Arginine, lysine and acidic side chains lay beside small residues and exposed hydrocarbon at this site on (4S)-4-hydroxy-5-phosphonooxypentane-2,3-dione isomerase from Pseudomonadota. The chemical problem was to cover that mixed surface, spread over helices and strands, while compensating its polar groups for the water they lost. A 78-residue minibinder approached it with three strands and a loop.

Target sequence: MTRFAILVTITLKPGMAEEFKPHILANAEAAVRNEADCHQFNVLQSENDPDTFFLYEVYTDSAALAVHRETPHYKKCRADIGDMVAKRNIQPVIMLNP

Starting binder: MTGEEFLEAFENAFHKKAPEIEAKFYGVLSPKSGALEVDILFQVNGKTKIKALDVPKSEYAYYLSEEFIDELIKEVKQ

Predicted structure:
């Protein structure tokens, strides 16, 4: 059974990385803890640009991603970080293993 | 127009022009700027496509325009 995953690139406004981190990490923890169909949520920071982050999120299917976007923890995170973000890109991907 | 009213109008404008495309619209308001962060999850030919938009309140009319909706439909069908 192929899981549904997304790769997210978040480019922050200059100097926002430290303020951003606690919000996105709280969302990642809450997603894995509270959503049965969120299987993995990794938060990655670029070593070459500290204001660029990558998220790797794994769900049962695309419906589970839709559920994530309706959660209180997602909505709070997005509201808290919204003015820190310069650009977002979200790319659905196919997991080829396992 | 509130962010909620915009999101509903935006979704309706898209569905009116492309009723055959399954799409779910999600919006979250940025508290300081008032911009609406919109994620649209499309199902097209069995594949999921995602569009992420940051919509300032001053640009609501542009995103509701026929020009933008037509370009969005074109992008989704590619």
């Amino acid at each position: 059974m192929t899981r549904f995953a997304i790769l997210v690139t978040i480019t922050l406004k200059p100097g926002m990385a430290e303020e951003f981190k606690p919000h996105i990490l709280a969302n990642a923890e809450a997603a894995v803890r509270n959503e049965a169909d969120c299987h993995q949520f990794n938060v990655l920071q670029s070593e070459n640009d500290p204001d660029t982050f990558f998220l790797y999120e794994v769900y049962t299917d695309s419906a589970a991603l839709a559920v994530h976007r309706e959660t209180p923890h997602y909505k709070k995170c997005r509201a808290d970080i919204g003015d820190m973000v310069a650009k977002r890109n979200i790319q659905p991907v196919i997991m080829l293993n396992p | 127009m509130t962010g909620e009213e915009f999101l509903e109008a935006f979704e309706n404008a898209f569905h009116k022009k492309a009723p055959e495309i399954e799409a779910k619209f999600y919006g979250v308001l940025s508290p300081k700027s008032g911009a609406l962060e919109v994620d649209i999850l499309f199902q097209v030919n069995g594949k999921t496509k995602i569009k992420a938009l940051d919509v300032p309140k001053s640009e609501y009319a542009y995103y509701l325009s026929e020009e933008f909706i037509d370009e969005l439909i074109k992008e989704v069908k590619q």

All structures and binding effects described here were computed, and none was measured. Every mutation was in the binder, and each variant was made from and compared with the best design so far, called the parent.

## Variant 1: K49M

Binder K49, on the third strand, only grazed target P92. Against the parent, K49M likely tied on predicted binding. Methionine made the same glancing contact, suggesting that the charge here mattered little.

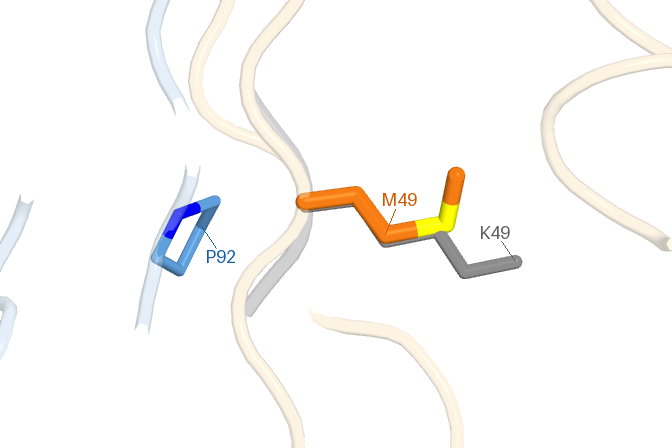
K49M beside target P92, with the old side chain gray, the new one orange and target residues blue. Each close-up shows one of several predicted models, with close polar atoms joined by dashes; the text follows the consensus of the predictions, so the two can differ.

## Variant 2: Y26L

On the first strand, Y26 lay against the target's helical residues A66, R69 and E70. Where Y26L was made, predicted affinity was preserved. Leucine reached only A66, and other contacts lapsed, including the hydrogen bond from binder D39 to target Y74. The ring appeared dispensable.

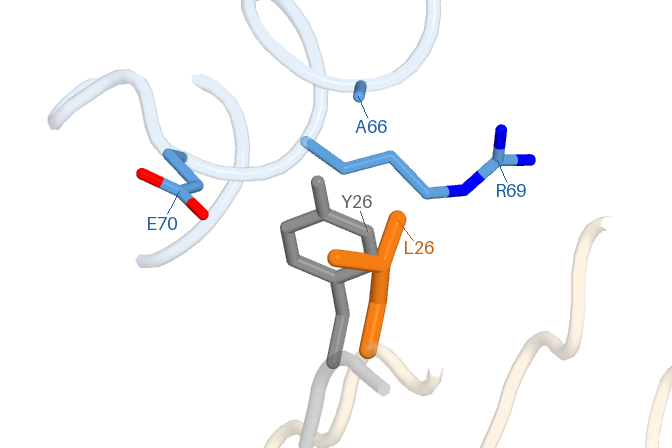
Y26L with target A66, R69 and E70.

## Variant 3: D39E

D39, on the second strand, formed salt bridges with target R69 and R88 and a hydrogen bond with Y74. Carrying D39E, the design was predicted to be a weaker binder than the parent. Glutamate kept the salt bridges but lost Y74, and it touched target I90, which binder A52 no longer did. The added methylene apparently misplaced an otherwise suitable charge.

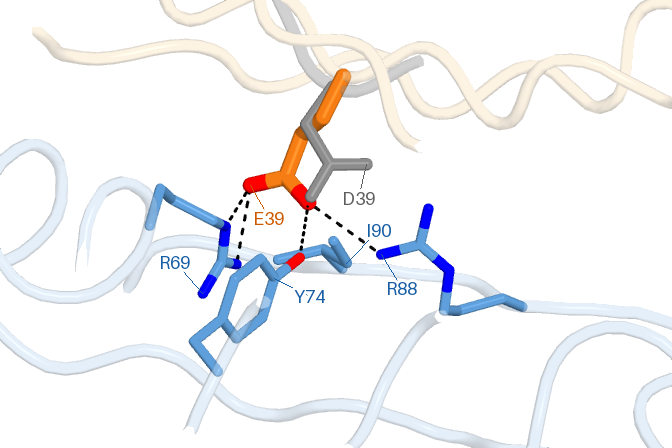
D39E among target R69, Y74, R88 and I90.

## Variant 4: K32T

Loop residue K32 hydrogen-bonded through its backbone to target D83. The modelled complex bearing K32T was likely looser than the parent's. Threonine touched D83 and hydrogen-bonded to it, but the backbone bond disappeared, as did the contact between binder V28 and target A79. A side chain branched next to the backbone may have shifted the loop.

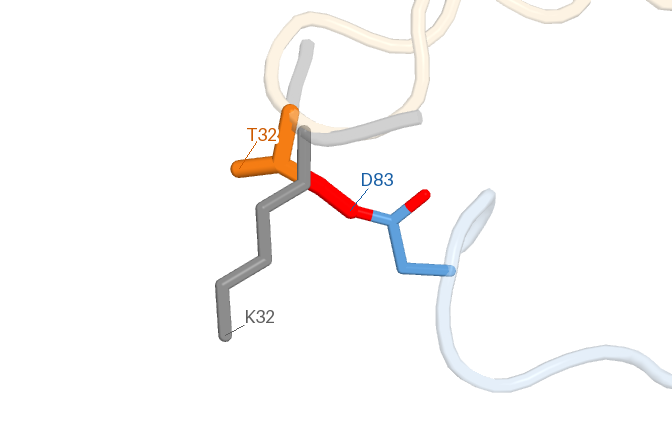
K32T beside target D83.

## Variant 5: K32H/I50F

This variant paired a change at K32, the backbone partner of target D83, with one at third-strand I50, which rested on target I90 and P92. Against the parent, K32H/I50F was predicted to lose by a wide margin. No reliable bound arrangement emerged. Crowding by phenylalanine or disturbance of the loop was plausible, but neither mutation could be singled out.

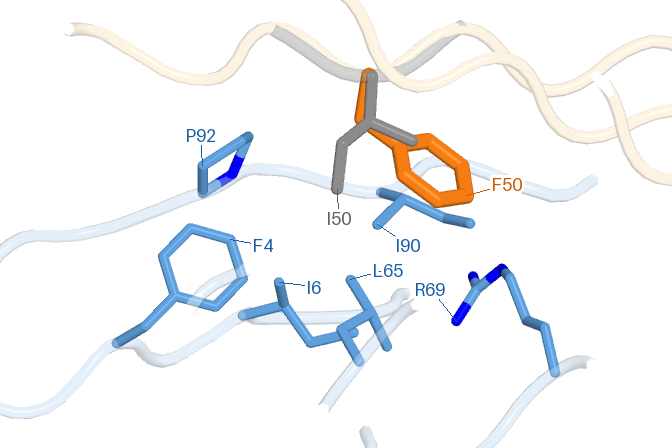
I50F, with the variant overlaid on the earlier design's pose, near target F4, I6, L65, R69, I90 and P92.

## Variant 6: I50V

I50V trimmed a carbon from the side chain covering target I90 and P92. With this mutation, computed affinity held steady. Valine retained both contacts, so a smaller branched hydrocarbon seemed sufficient for this nonpolar patch.

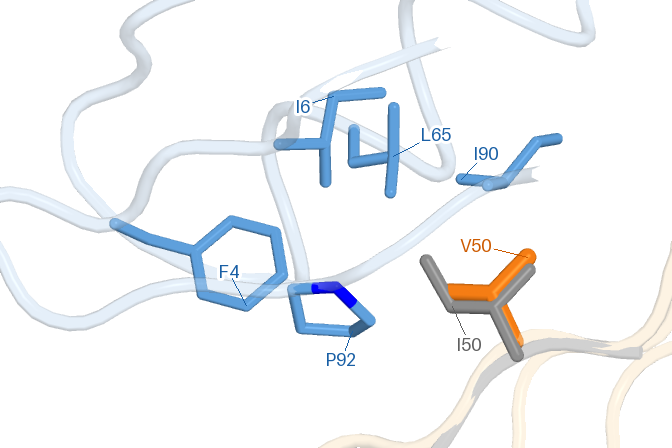
I50V near target F4, I6, L65, I90 and P92.

## Variant 7: K24Y/Y26D

On the first strand, K24 brushed target A66, while Y26 covered A66, R69 and E70. Carrying K24Y/Y26D, the design was predicted to bind more weakly than the parent. Y24 settled on A66, and D26 touched only R69. The contacts lost elsewhere matched those lost harmlessly with Y26L, so they explained little. An acid near target E70 may have been unfavorable, though the mutations were not separated.

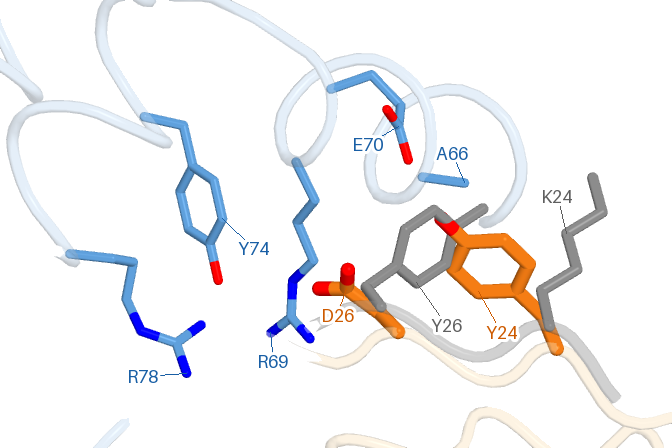
K24Y/Y26D with target A66, R69, E70, Y74 and R78.

## Variant 8: L41Q

Second-strand L41 made nonpolar contact with target L65 and A66. The complex bearing L41Q was expected to be tighter than the parent's. Glutamine hydrogen-bonded to target R69 and to the backbone of S62. Its amide, able both to donate and to accept, presumably satisfied polar groups that leucine could not. This variant became the parent.

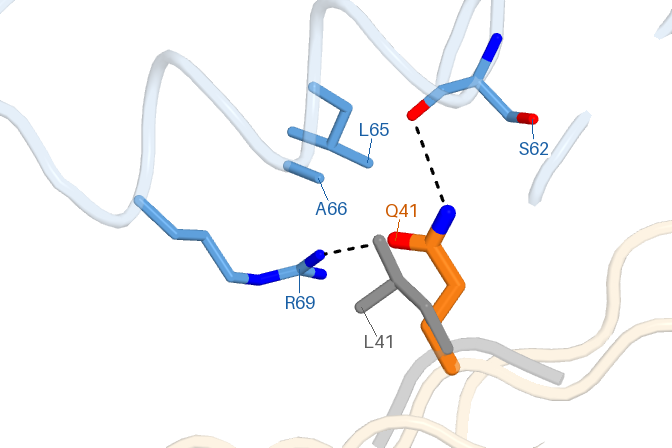
L41Q among target S62, L65, A66 and R69.

## Variant 9: P31L/T48Y

Loop residue P31 rested on target A79, and third-strand T48 on F4 and S62. Against the parent, P31L/T48Y likely lost on computed binding. L31 added a backbone hydrogen bond to A79. Y48 reached target P92 and hydrogen-bonded to S62, while binder Q41 lost its bond to the S62 backbone. That disruption, or the loss of proline's rigidity, may have outweighed the additions.

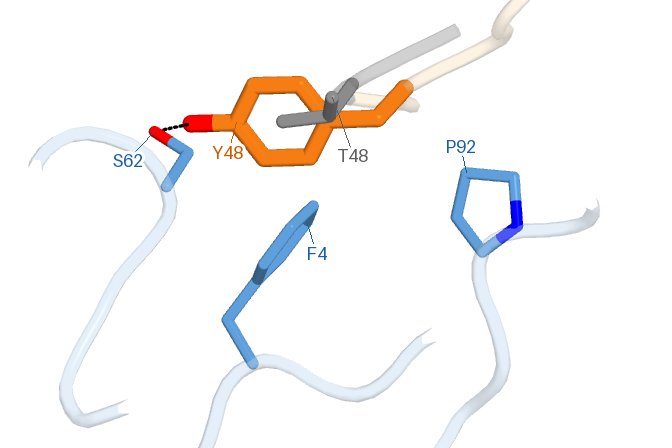
T48Y with target F4, S62 and P92.

## Variant 10: E37F

E37, on the second strand, lay against target R78 and G82 and formed a salt bridge with R78. Where E37F was made, predicted affinity climbed sharply. Phenylalanine covered R78, G82 and D83. Nearby, binder V28 reached target K75 and S30 bonded to D83, while K32 lost its hold on D83.

Glycine leaves room for a ring, and arginine offers a flat face as well as a charge. Covering that surface was probably worth more than an exposed ion pair. E37F was carried forward.

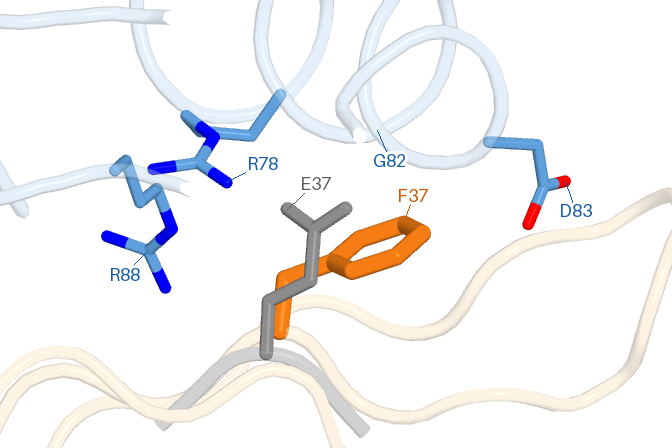
E37F with target R78, G82, D83 and R88.

## Variant 11: Y26F/A52D

In this parent, Y26 touched target R69 and E70, and third-strand A52 touched R88 and I90. Carrying Y26F/A52D, the design was predicted to be a stronger binder. F26 took in A66 as well, and D52 formed a salt bridge with R88. Binder D39 gained a bridge to target R78, while binder D54 lost one, and binder V38 and L53 lost backbone bonds to R88. Charge pairing at R88 was a plausible cause, but neither mutation was tested alone. Both passed into the new parent.

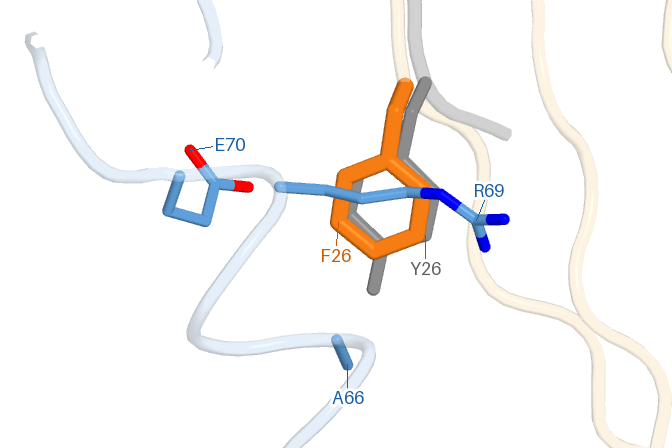
Y26F against target A66, R69 and E70.

## Variant 12: P31R

P31R replaced the loop proline that sat on target A79. The resulting complex was likely no different in computed strength from the parent's. Arginine made a backbone hydrogen bond to A79 and a salt bridge with target D80, but also approached the positive K76. Attraction and repulsion may have cancelled.

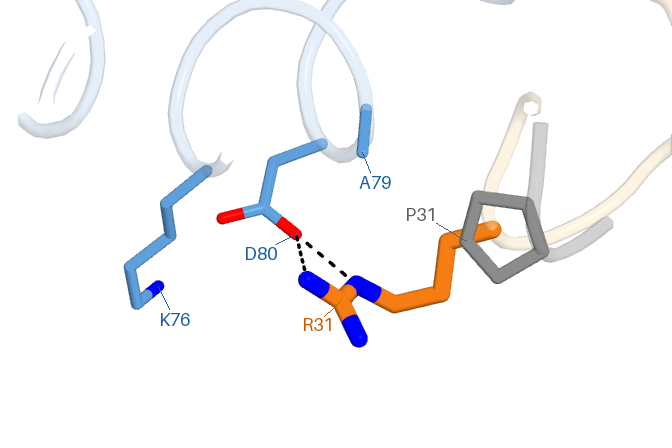
P31R near target K76, A79 and D80.

## Variant 13: E20D

E20 lay in a loop with no lasting contact to the target. Against the parent, E20D was predicted to tie. Aspartate made no lasting contact either, so the shortening presumably left the interface undisturbed.

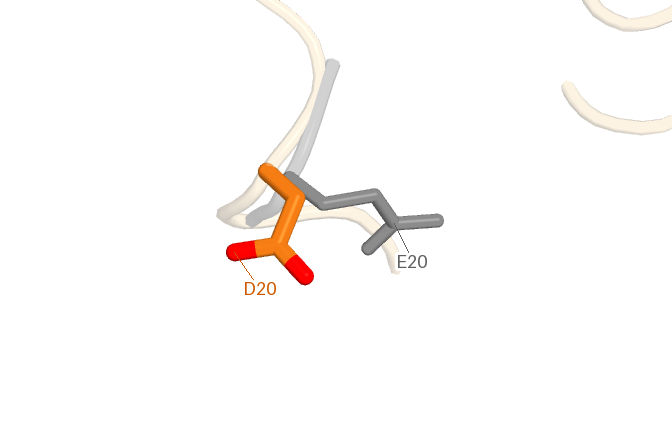
E20D, with no target residue close enough to be drawn.

## Variant 14: Q43E

Second-strand Q43 hydrogen-bonded to target S62. Where Q43E was made, modelled affinity was maintained. Glutamate kept the bond, consistent with a serine hydroxyl being able to donate to either an amide or a carboxylate.

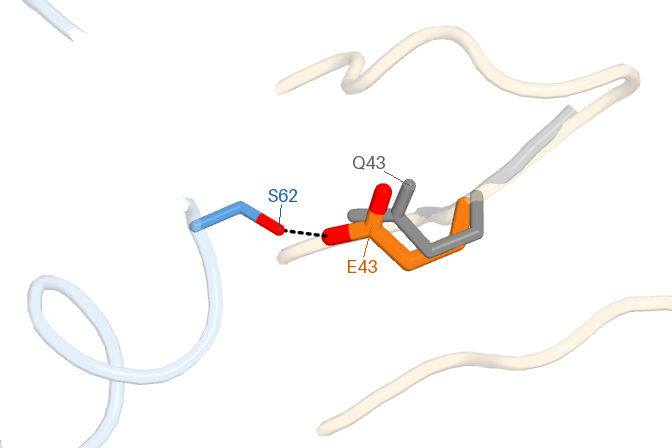
Q43E beside target S62.

## Variant 15: D39M

D39 now touched target R69, hydrogen-bonded to Y74 and formed salt bridges with R78 and R88. Carrying D39M, the design was predicted to bind less well than the parent. Methionine lay against R69 and Y74 without those polar bonds, and binder Q41 lost its bond to R69. Taken with D39E, this suggested that the arginine cluster needed both the charge and the short reach of aspartate.

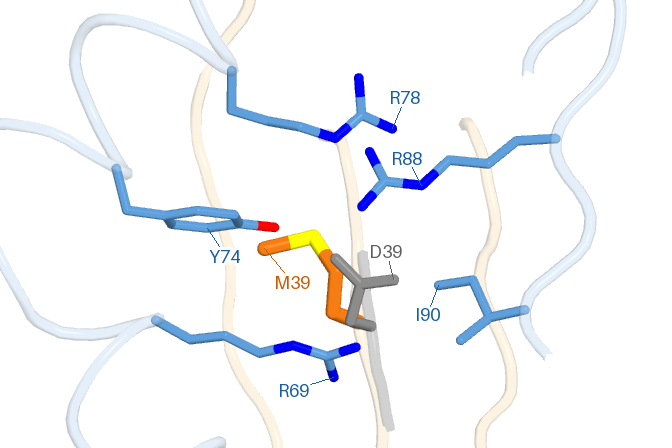
D39M among target R69, Y74, R78, R88 and I90.

## Variant 16: S33R

Loop residue S33 hydrogen-bonded to target D83. The modelled complex bearing S33R was likely as tight as the parent's. Arginine substituted a salt bridge to the same residue, perhaps gaining little once the costs of shedding water and ordering a long side chain were paid.

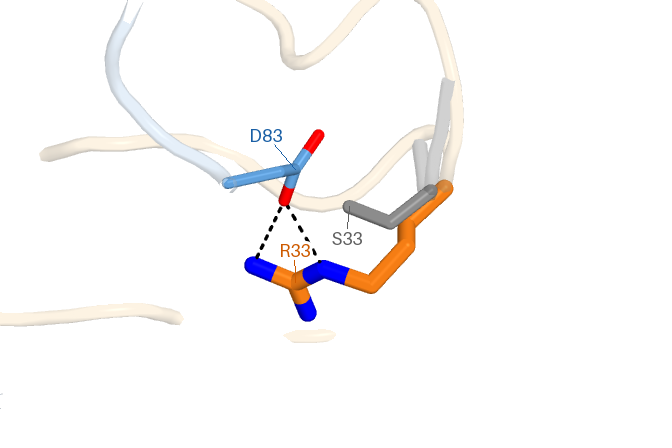
S33R beside target D83.

## Variant 17: P31I

P31I placed a branched hydrocarbon where the loop proline met target A79. Against the parent, it likely lost on predicted binding. Isoleucine touched both A79 and D80. It may have given up proline's rigidity while offering the target's acid no partner, unlike arginine, a reading also compatible with P31L/T48Y.

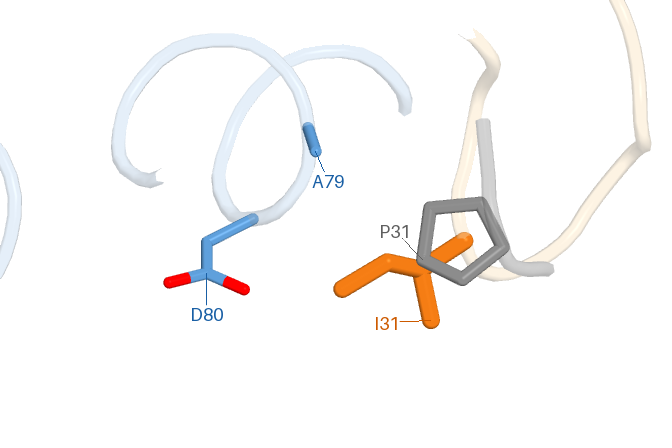
P31I with target A79 and D80.

## Variant 18: F37I

The ring of F37 lay over target R78 and G82. Where F37I was made, predicted affinity fell steeply. Isoleucine touched only R78, and a restored backbone bond from binder K32 to target D83 did not compensate. Hydrophobicity alone seemed insufficient, pointing to the ring's flat shape and reach.

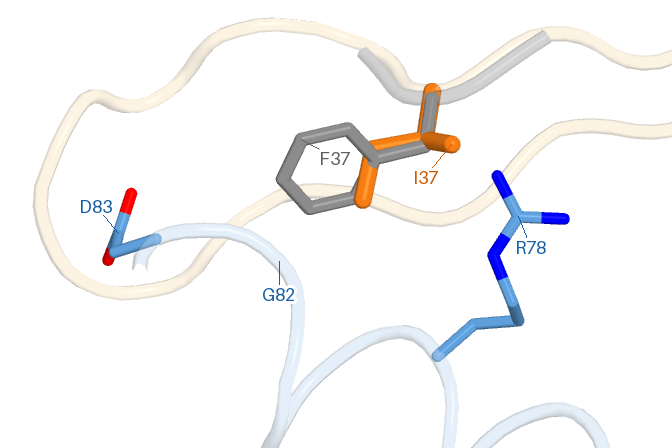
F37I with target R78, G82 and D83.

## Variant 19: F26V

F26 covered target A66, R69 and E70. Carrying F26V, the design was expected to bind about as well as the parent. Valine kept R69 and E70 and exchanged A66 for K75, while binder Q41 lost its bond to R69 but gained one to the A66 backbone. As with leucine earlier, an uncharged side chain without a ring appeared adequate.

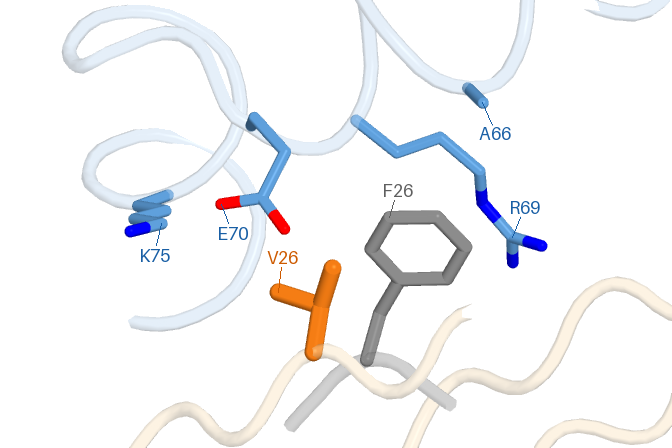
F26V near target A66, R69, E70 and K75.

## What the site asks of a binder

The best design was the parent established by variant 11, carrying Y26F/E37F/L41Q/A52D. It was predicted to bind far better than the starting design, with a confidently modelled interface.

Final binder: MTGEEFLEAFENAFHKKAPEIEAKFFGVLSPKSGALFVDIQFQVNGKTKIKDLDVPKSEYAYYLSEEFIDELIKEVKQ

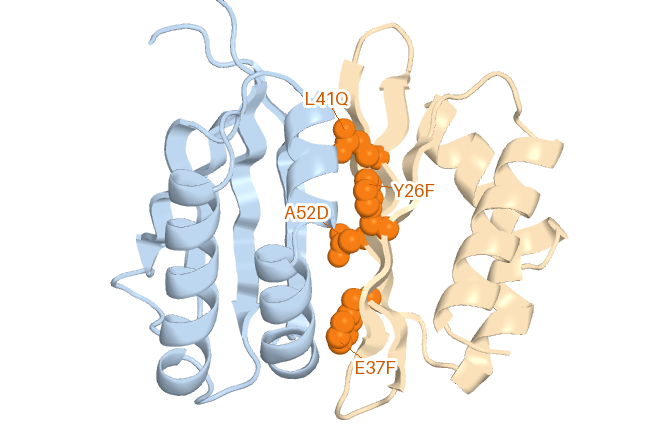
The final complex, with the target pale blue, the binder pale orange and side chains that differ from the start as orange spheres.

The predictions favored a second strand that matched the target's chemistry point by point: an aromatic ring at binder position 37 over target R78 and G82, aspartate at 39 between Y74 and the arginines, and glutamine at 41 facing R69 and the S62 backbone. Aspartate at 52, opposite target R88, was favored in combination with phenylalanine at 26.

Elsewhere the binder had more latitude. Position 26 accepted aromatic or aliphatic side chains, 50 isoleucine or valine over target I90 and P92, and 43 an amide or acid toward S62. In the loop along target A79 to D83, the predictions supported proline or arginine at 31, lysine at 32, and serine or arginine at 33.

They argued against isoleucine or glutamate at 37, a longer or uncharged residue at 39, isoleucine at 31 and threonine at 32. Bulky rings at 48 or 50 and an acid at 26 were suspect, although each was tested only alongside another mutation.